# Side-chain swaps in a minibinder against a Streptomyces antitoxin

The target is the type II toxin-antitoxin system prevent-host-death family antitoxin from Streptomyces mirabilis.

Target sequence: MAAEQGIRIAEDGTPEVAMTHARANLTEFIREVRWGKKVSAFTERGERTAYVVPPEYFDQAQSDRRMVTAFHAVMSELPADERPQKFLELLVKKLDTMDSS

Starting binder: SSSYFEARDEALEFLLEVAKRILASGNAAEAFDEYVRVFEEFLDIPREFSEGEISEEEGRRRMRELKEKARRILEKYAR

Co-folded model of the target and the binder:
């Protein structure tokens, strides 16, 4: 992912492309994201302005966000003495149904 | 090849198995706080990876470490 193609690897390992080089490098950049499974970034003046993520990462992040929201809702709505049992039951049930997708 | 995502999937699958075993053992109340803490860490690692805070290799290592934490919960609270 050499500087010759405008893609550089930041110190944290993230691939970066400056916006001024984005069009010329787009196909290879997307390939790196998809097949390298790396969260990558566009930059302007050395600052990250947008991330590009693998599709499965985005889908999983949305699923995780819904799960966290349900997590907190269940915790807040259950009596304290029922909360551990009911929460684990709901967690297992939600994850099993999500596996079919 | 895709070792981070495999490690993540394995950790999640194991966390589910641990939850099922805790429920079967009747130990939800005792295990709950530790289990929740480990599960919250599981949710944080993909976010940190996507934000470039950790590398793919570090993400894999953290997922395996988390799986070991889950194994200790299993040993402690499930028979």

Every structure and every verdict on binding below comes from computation, not measurement.

## Candidate 1: L23->T, F32->W, G52->N

With L23->T, F32->W and G52->N, the binder is predicted to bind more weakly than the start, which remains the current lead. Originally, L23 rests against target L88 and E89, F32 against M75, R83, P84 and F87, and G52 grazes D12 and T14. The variant cannot be placed reliably, so the cause is unclear.

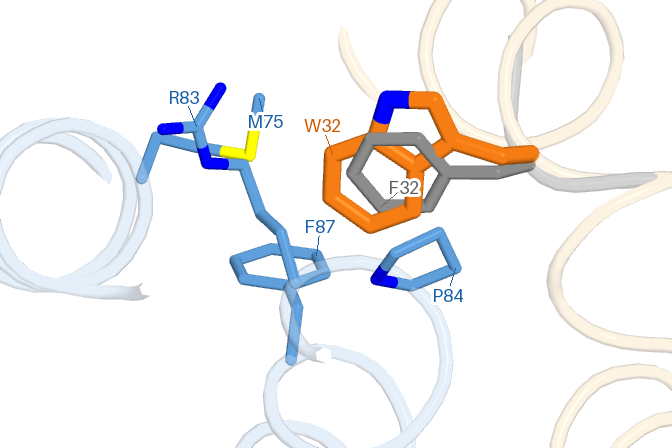
F32->W overlaid on the earlier pose, with the old side chain gray, the new one orange and target M75, R83, P84 and F87 blue. Dashes in these pictures mark polar contacts in a single prediction; some don't hold up in repeat predictions, and the text doesn't count them.

## Candidate 2: L23->E

L23->E alone comes out far ahead in the prediction and becomes the current lead. Glutamate keeps leucine's contacts with target L88 and E89, despite bringing a negative charge near E89. Elsewhere, hydrogen bonds form from binder D9 and the F5 backbone to target Q60, and from binder R8 to S63. Binder A28 leaves target P84 and Q85, and F32 leaves M75. The local contacts don't explain the gain, but a subtly different seating might.

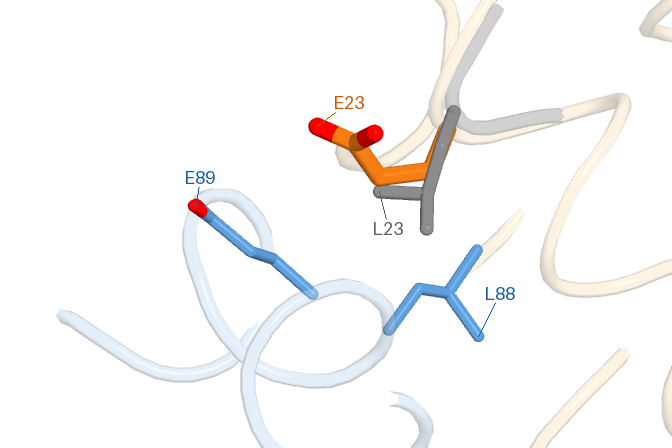
L23->E beside target L88 and E89, with the old binder overlaid on the new pose.

## Candidate 3: K20->F, V36->I, F42->M

Predicted binding is much weaker after K20->F, V36->I and F42->M. In the current lead, K20 lies against target V92, V36 against F71 and F87, and F42 against M67. Hydrophobic replacements look compatible with those partners, so shape may be the problem, but there is no dependable pose to check.

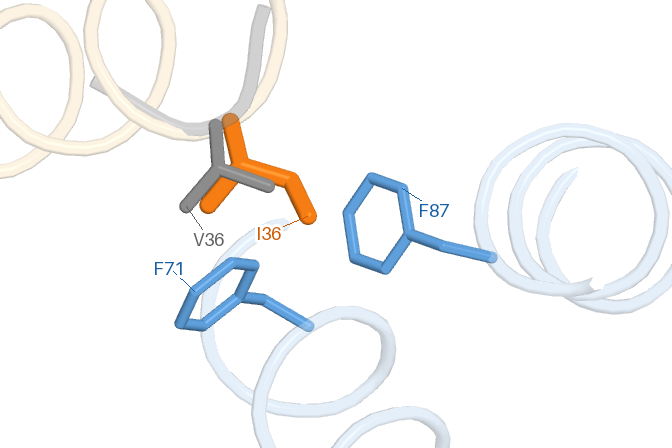
V36->I overlaid on the earlier pose, near target F71 and F87.

## Candidate 4: E23->F, A28->E, V36->R

E23->F, A28->E and V36->R fall far behind in the prediction, with no clear docking. Binder E23 and A28 both touch target L88 beforehand, and V36 meets F71 and F87. Putting long charged side chains at 28 and 36, against such greasy partners, is a plausible cause.

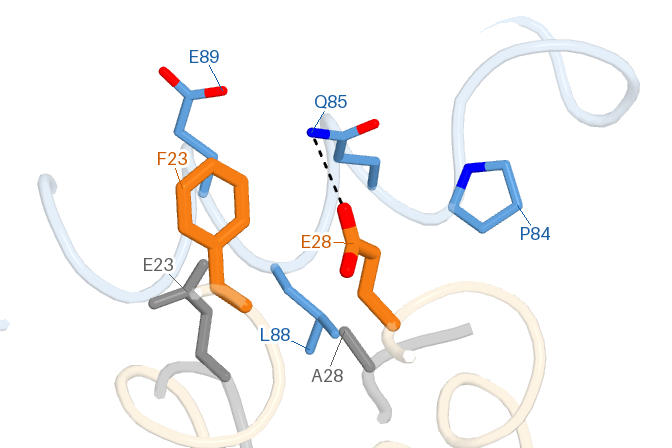
E23->F and A28->E with target P84, Q85, L88 and E89.

## Candidate 5: L12->P, K20->R, F42->Y

The variant with L12->P, K20->R and F42->Y is predicted to bind far more weakly. Its contacts look attractive: R20 keeps lysine's contact with target V92 and adds a salt bridge to D96, while Y42 trades packing against target M67 for a hydrogen bond to D64. P12 still reaches target M67, but binder R8 and D9 lose their hydrogen bonds to S63 and Q60. Proline lacks the backbone NH a helix relies on, so it may distort the first helix.

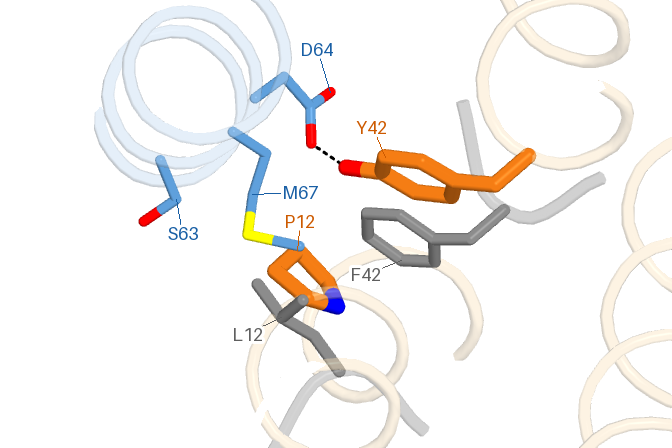
L12->P and F42->Y with target S63, D64 and M67.

## Candidate 6: A19->R, A28->L, F32->Q

Together, A19->R, A28->L and F32->Q trail by a wide margin in the prediction and give no trustworthy pose. Both binder alanines sit near target L88, where larger residues could crowd the interface. Glutamine also removes the ring that lies against target R83, P84 and F87. Any of these could contribute.

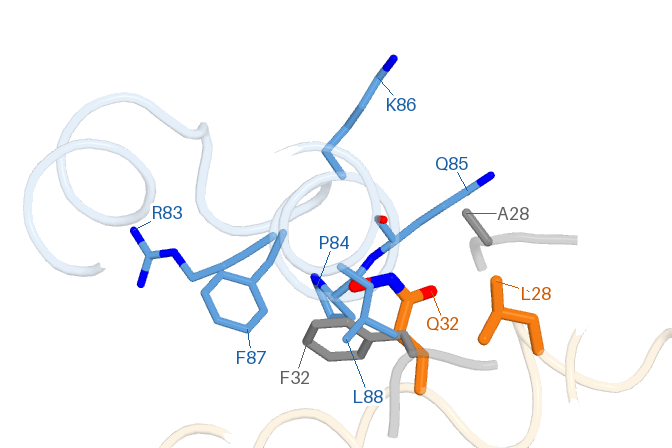
F32->Q and A28->L beside the target stretch from R83 to L88.

## Candidate 7: D9->F, L12->V, I22->M

D9->F, L12->V and I22->M weaken predicted binding sharply, leaving the placement uncertain. Phenylalanine cannot replace the side-chain hydrogen bond from D9 to target Q60. The other swaps reshape the residues that meet target M67 and L88, so the blame may be shared.

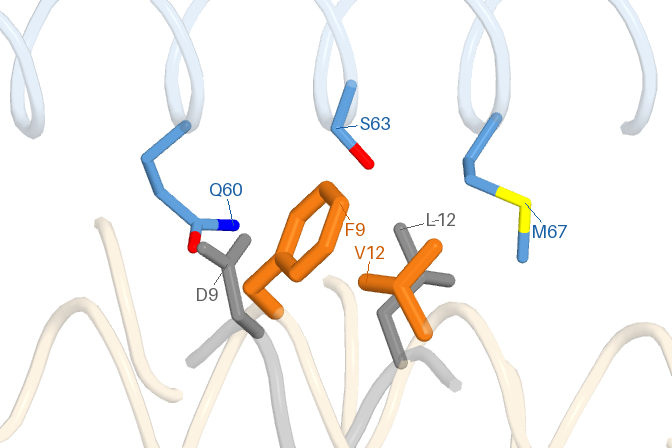
L12->V and D9->F with target Q60, S63 and M67.

## Candidate 8: R8->H

On its own, R8->H comes out far behind in the prediction. Arginine lies along target Q60, hydrogen-bonds to S63 and forms a salt bridge with D64. The shorter, mostly neutral histidine engages only Q60, with a hydrogen bond, while binder F5 and D9 lose their bonds to that residue. In this background, the thinner polar network probably explains the drop.

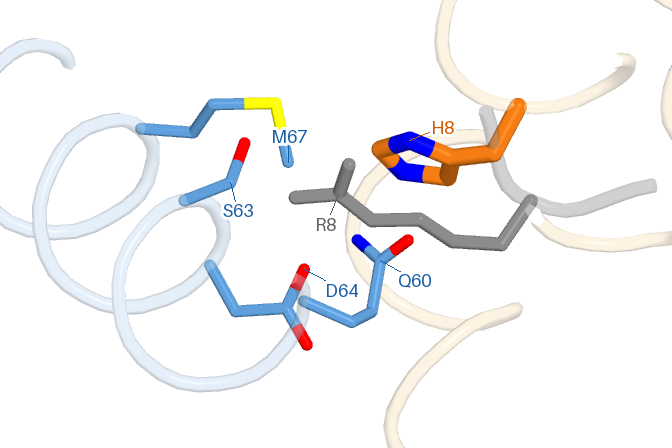
R8->H with target Q60, S63, D64 and M67.

## Candidate 9: F39->Y

F39->Y comes out about level in the prediction and is not carried forward. The ring keeps its contacts with target M67, F71 and L91, and the new hydroxyl bonds to the M67 backbone. That bond may only repay the cost of taking the hydroxyl out of water.

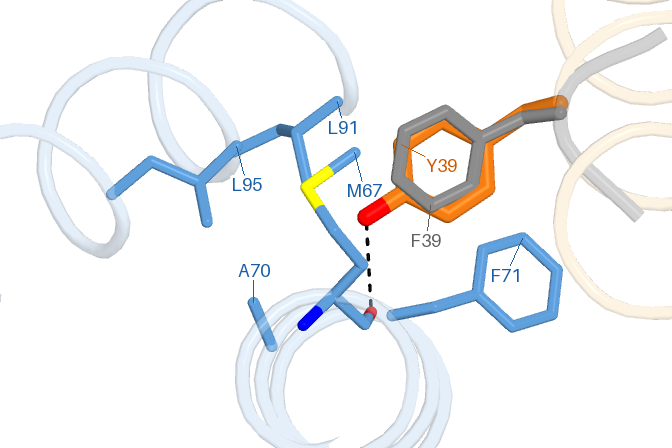
F39->Y among target M67, A70, F71, L91 and L95.

## Candidate 10: E23->Y, F32->W, F39->M

Much weaker binding is predicted for E23->Y, F32->W and F39->M. These put a ring beside target L88 and E89, enlarge the one at R83, P84 and F87, and remove the one at M67, F71 and L91. No reliable pose emerges. Tryptophan at binder position 32 also appears in candidate 1, but neither case isolates it.

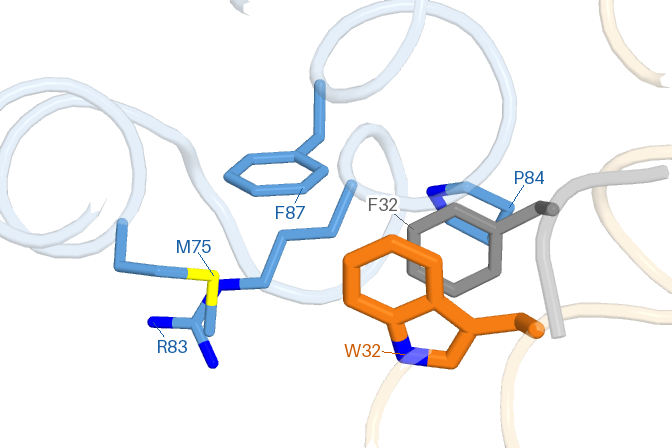
F32->W with target M75, R83, P84 and F87.

## Candidate 11: R8->Y, E23->F, F42->M

R8->Y, E23->F and F42->M put the design far behind in the prediction, with its docking unresolved. Tyrosine cannot keep arginine's salt bridge to target D64, phenylalanine displaces the glutamate favored in candidate 2, and methionine replaces a ring that touches target M67. Their effects cannot be separated.

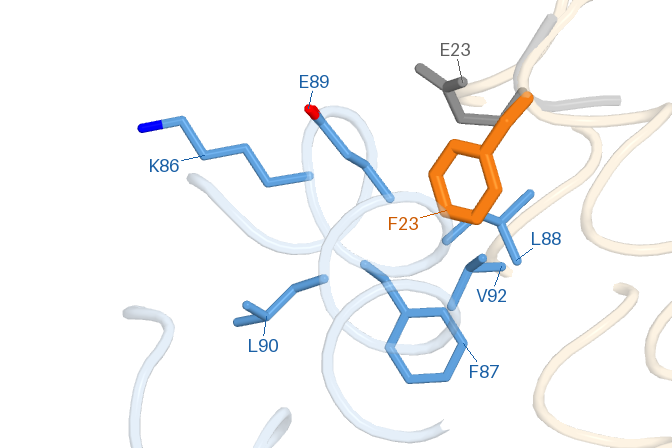
E23->F overlaid on the earlier pose, near target L88, E89 and V92.

## Candidate 12: R8->H, G52->R, E56->Q

With R8->H, G52->R and E56->Q, the design is predicted to bind more tightly and becomes the current lead, retaining E23. Neither binder G52 nor E56 holds a steady target contact. Now R52 forms a salt bridge with target D12 and a hydrogen bond with T14, despite the nearby positive R48, and Q56 bonds to the backbone of target K37 and V39. Binder S3, F5 and F49 pick up target K37, P54 and V39, respectively.

H8 gives up arginine's salt bridge and its bond to target S63, but hydrogen-bonds to both Q60 and D64. Since R8->H alone is unfavorable, the gain probably depends on one or both accompanying swaps.

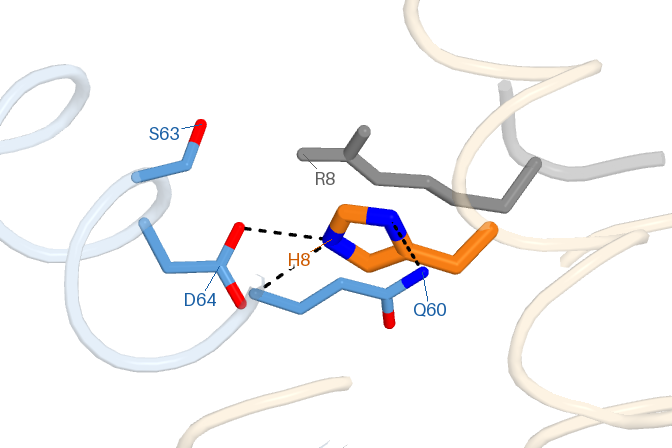
R8->H with target Q60, S63 and D64.

## Candidate 13: F42->N, P46->E, R52->H

Against the current lead, F42->N, P46->E and R52->H are predicted to bind much more weakly, and no pose is convincing. Binder P46 sits against target D64, which F42 only brushes, so a glutamate there risks repulsion. Histidine at 52 is also unlikely to sustain the salt bridge to target D12.

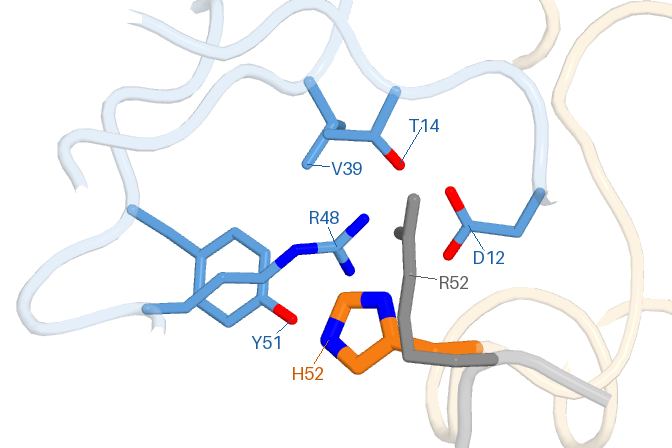
R52->H overlaid on the earlier pose, near target D12, T14 and R48.

## Candidate 14: Y4->L

The single swap Y4->L lands far behind in the prediction. Tyrosine only skims target Q60, and leucine makes no lasting contact. However, binder S3 loses target K37, and H8 loses its hold on Q60. The tyrosine may help position its neighbors, since its own contact hardly explains so large an effect.

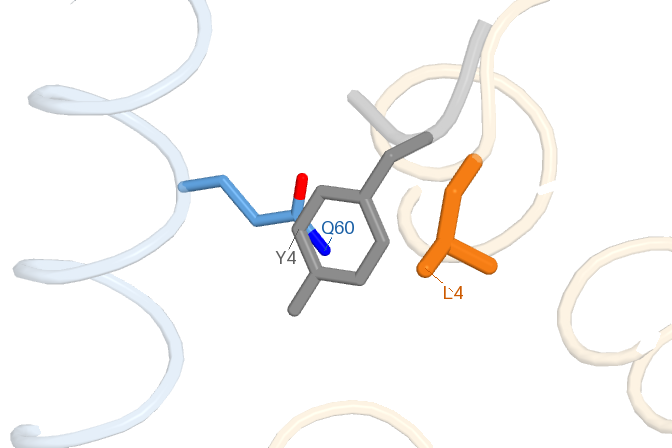
Y4->L near target Q60.

## Candidate 15: H8->Y, Y35->N, R52->N

Predicted binding drops steeply with H8->Y, Y35->N and R52->N, and the binder has no well-defined position. Small, neutral asparagine is probably a poor substitute both for the Y35 ring against target F87 and L88 and for the R52 charge at target D12. Tyrosine at 8 may also disturb the bonds to target Q60 and D64.

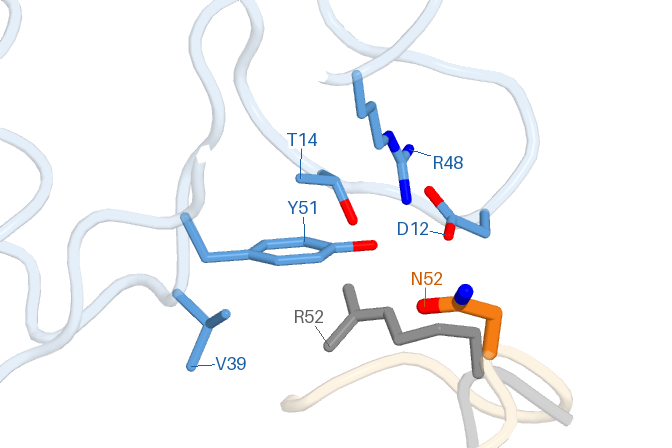
R52->N overlaid on the earlier pose, near target D12, T14 and R48.

## Candidate 16: E23->Q, F39->L, L43->I

E23->Q, F39->L and L43->I come out far behind in the prediction, conservative as they look. Glutamine removes the like-charge pairing with target E89, yet that does not save the set. F39 meets target F71 and L91, and L43 meets M67, V68 and F71, so size and branching may matter here. The variant's own contacts are too uncertain to read.

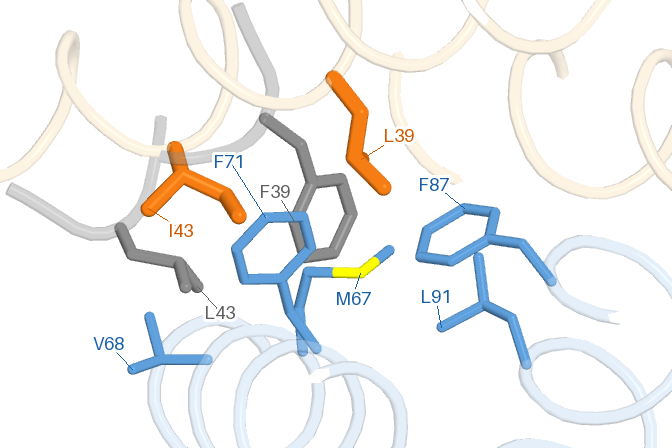
F39->L and L43->I with target M67, V68, F71, F87 and L91.

## Candidate 17: L12->V, I22->H, F32->Y

The combination of L12->V, I22->H and F32->Y is expected to bind far more weakly. V12 still touches target M67, and Y32 keeps R83, P84 and F87, but polar H22 scarcely reaches L88, which isoleucine sits against. Binder L43 also loses target M67, and Q56 its bond to V39. New packing by binder Y35, F39 and F42 apparently fails to compensate.

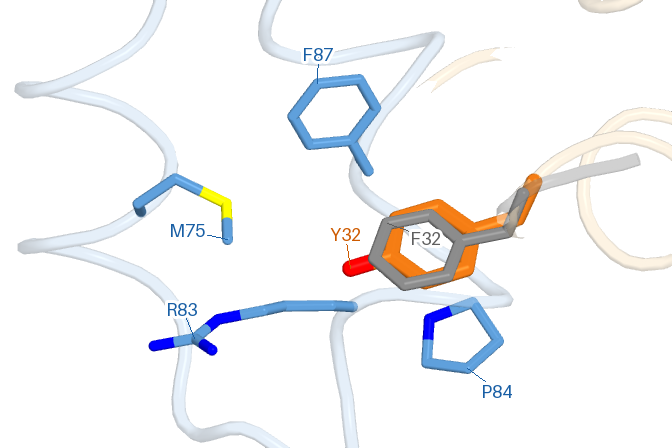
F32->Y with target M75, R83, P84 and F87.

## Candidate 18: F32->V

F32->V by itself makes predicted binding much weaker. Phenylalanine spans target R83, P84 and F87, whereas the valine variant finds no credible pose. Valine is probably too short to cover that patch, and its branching is less comfortable in a helix.

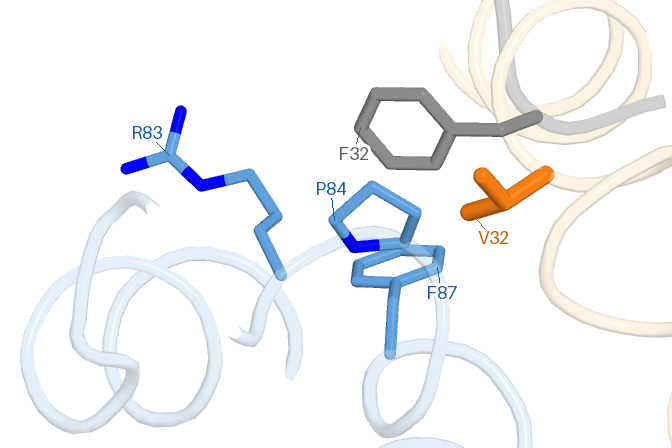
F32->V with target R83, P84 and F87.

## Candidate 19: F5->V, E23->R, F49->W

F5->V, E23->R and F49->W finish far behind in the prediction. F5 reaches target K37, P54, E56, Y57 and Q60, while valine keeps only Y57. W49 loses phenylalanine's contacts with target V39 and Y57, though R23 stays against L88 and E89. The binder shifts, and H8 loses its bonds to target Q60 and D64. Lost aromatic packing is a likely contributor.

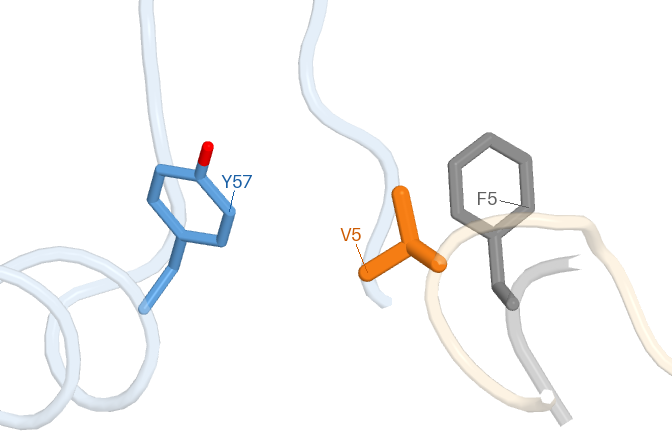
F5->V near target Y57, with the old binder overlaid on the new pose.

## The design with R8->H, L23->E, G52->R and E56->Q

Candidate 12 is the best overall. It is predicted to bind far more tightly than the start, and its interface is modelled with confidence.

Final sequence: SSSYFEAHDEALEFLLEVAKRIEASGNAAEAFDEYVRVFEEFLDIPREFSEREISQEEGRRRMRELKEKARRILEKYAR

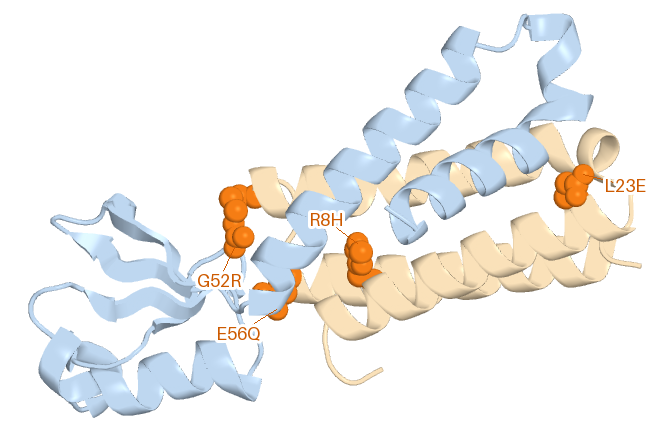
The whole complex, with the target pale blue, the binder pale orange and the side chains changed from the start as orange spheres.

## What this target wants from a binder

The predictions favor a hydrophobic face against target M67, F71, F87, L88 and L91, supplied by binder L12, I22, F32, Y35, V36, F39 and L43. Single swaps show that position 32 strongly prefers phenylalanine to valine, while 39 accepts phenylalanine or tyrosine. At 23, glutamate beats leucine despite the neighboring target E89.

They also favor hydrogen-bonding residues at binder 8 and 9, facing target Q60 and D64, with aromatics at 4, 5 and 49. Histidine at 8 comes out ahead only alongside R52 and Q56, which extend the interface to target D12, T14 and the backbone of K37 and V39.

The predictions argue against shrinking binder Y4 or F32. Less certainly, because the swaps come in groups, they discourage proline at 12, charge at 28 or 36, an acid at 46 and loss of the arginine at 52.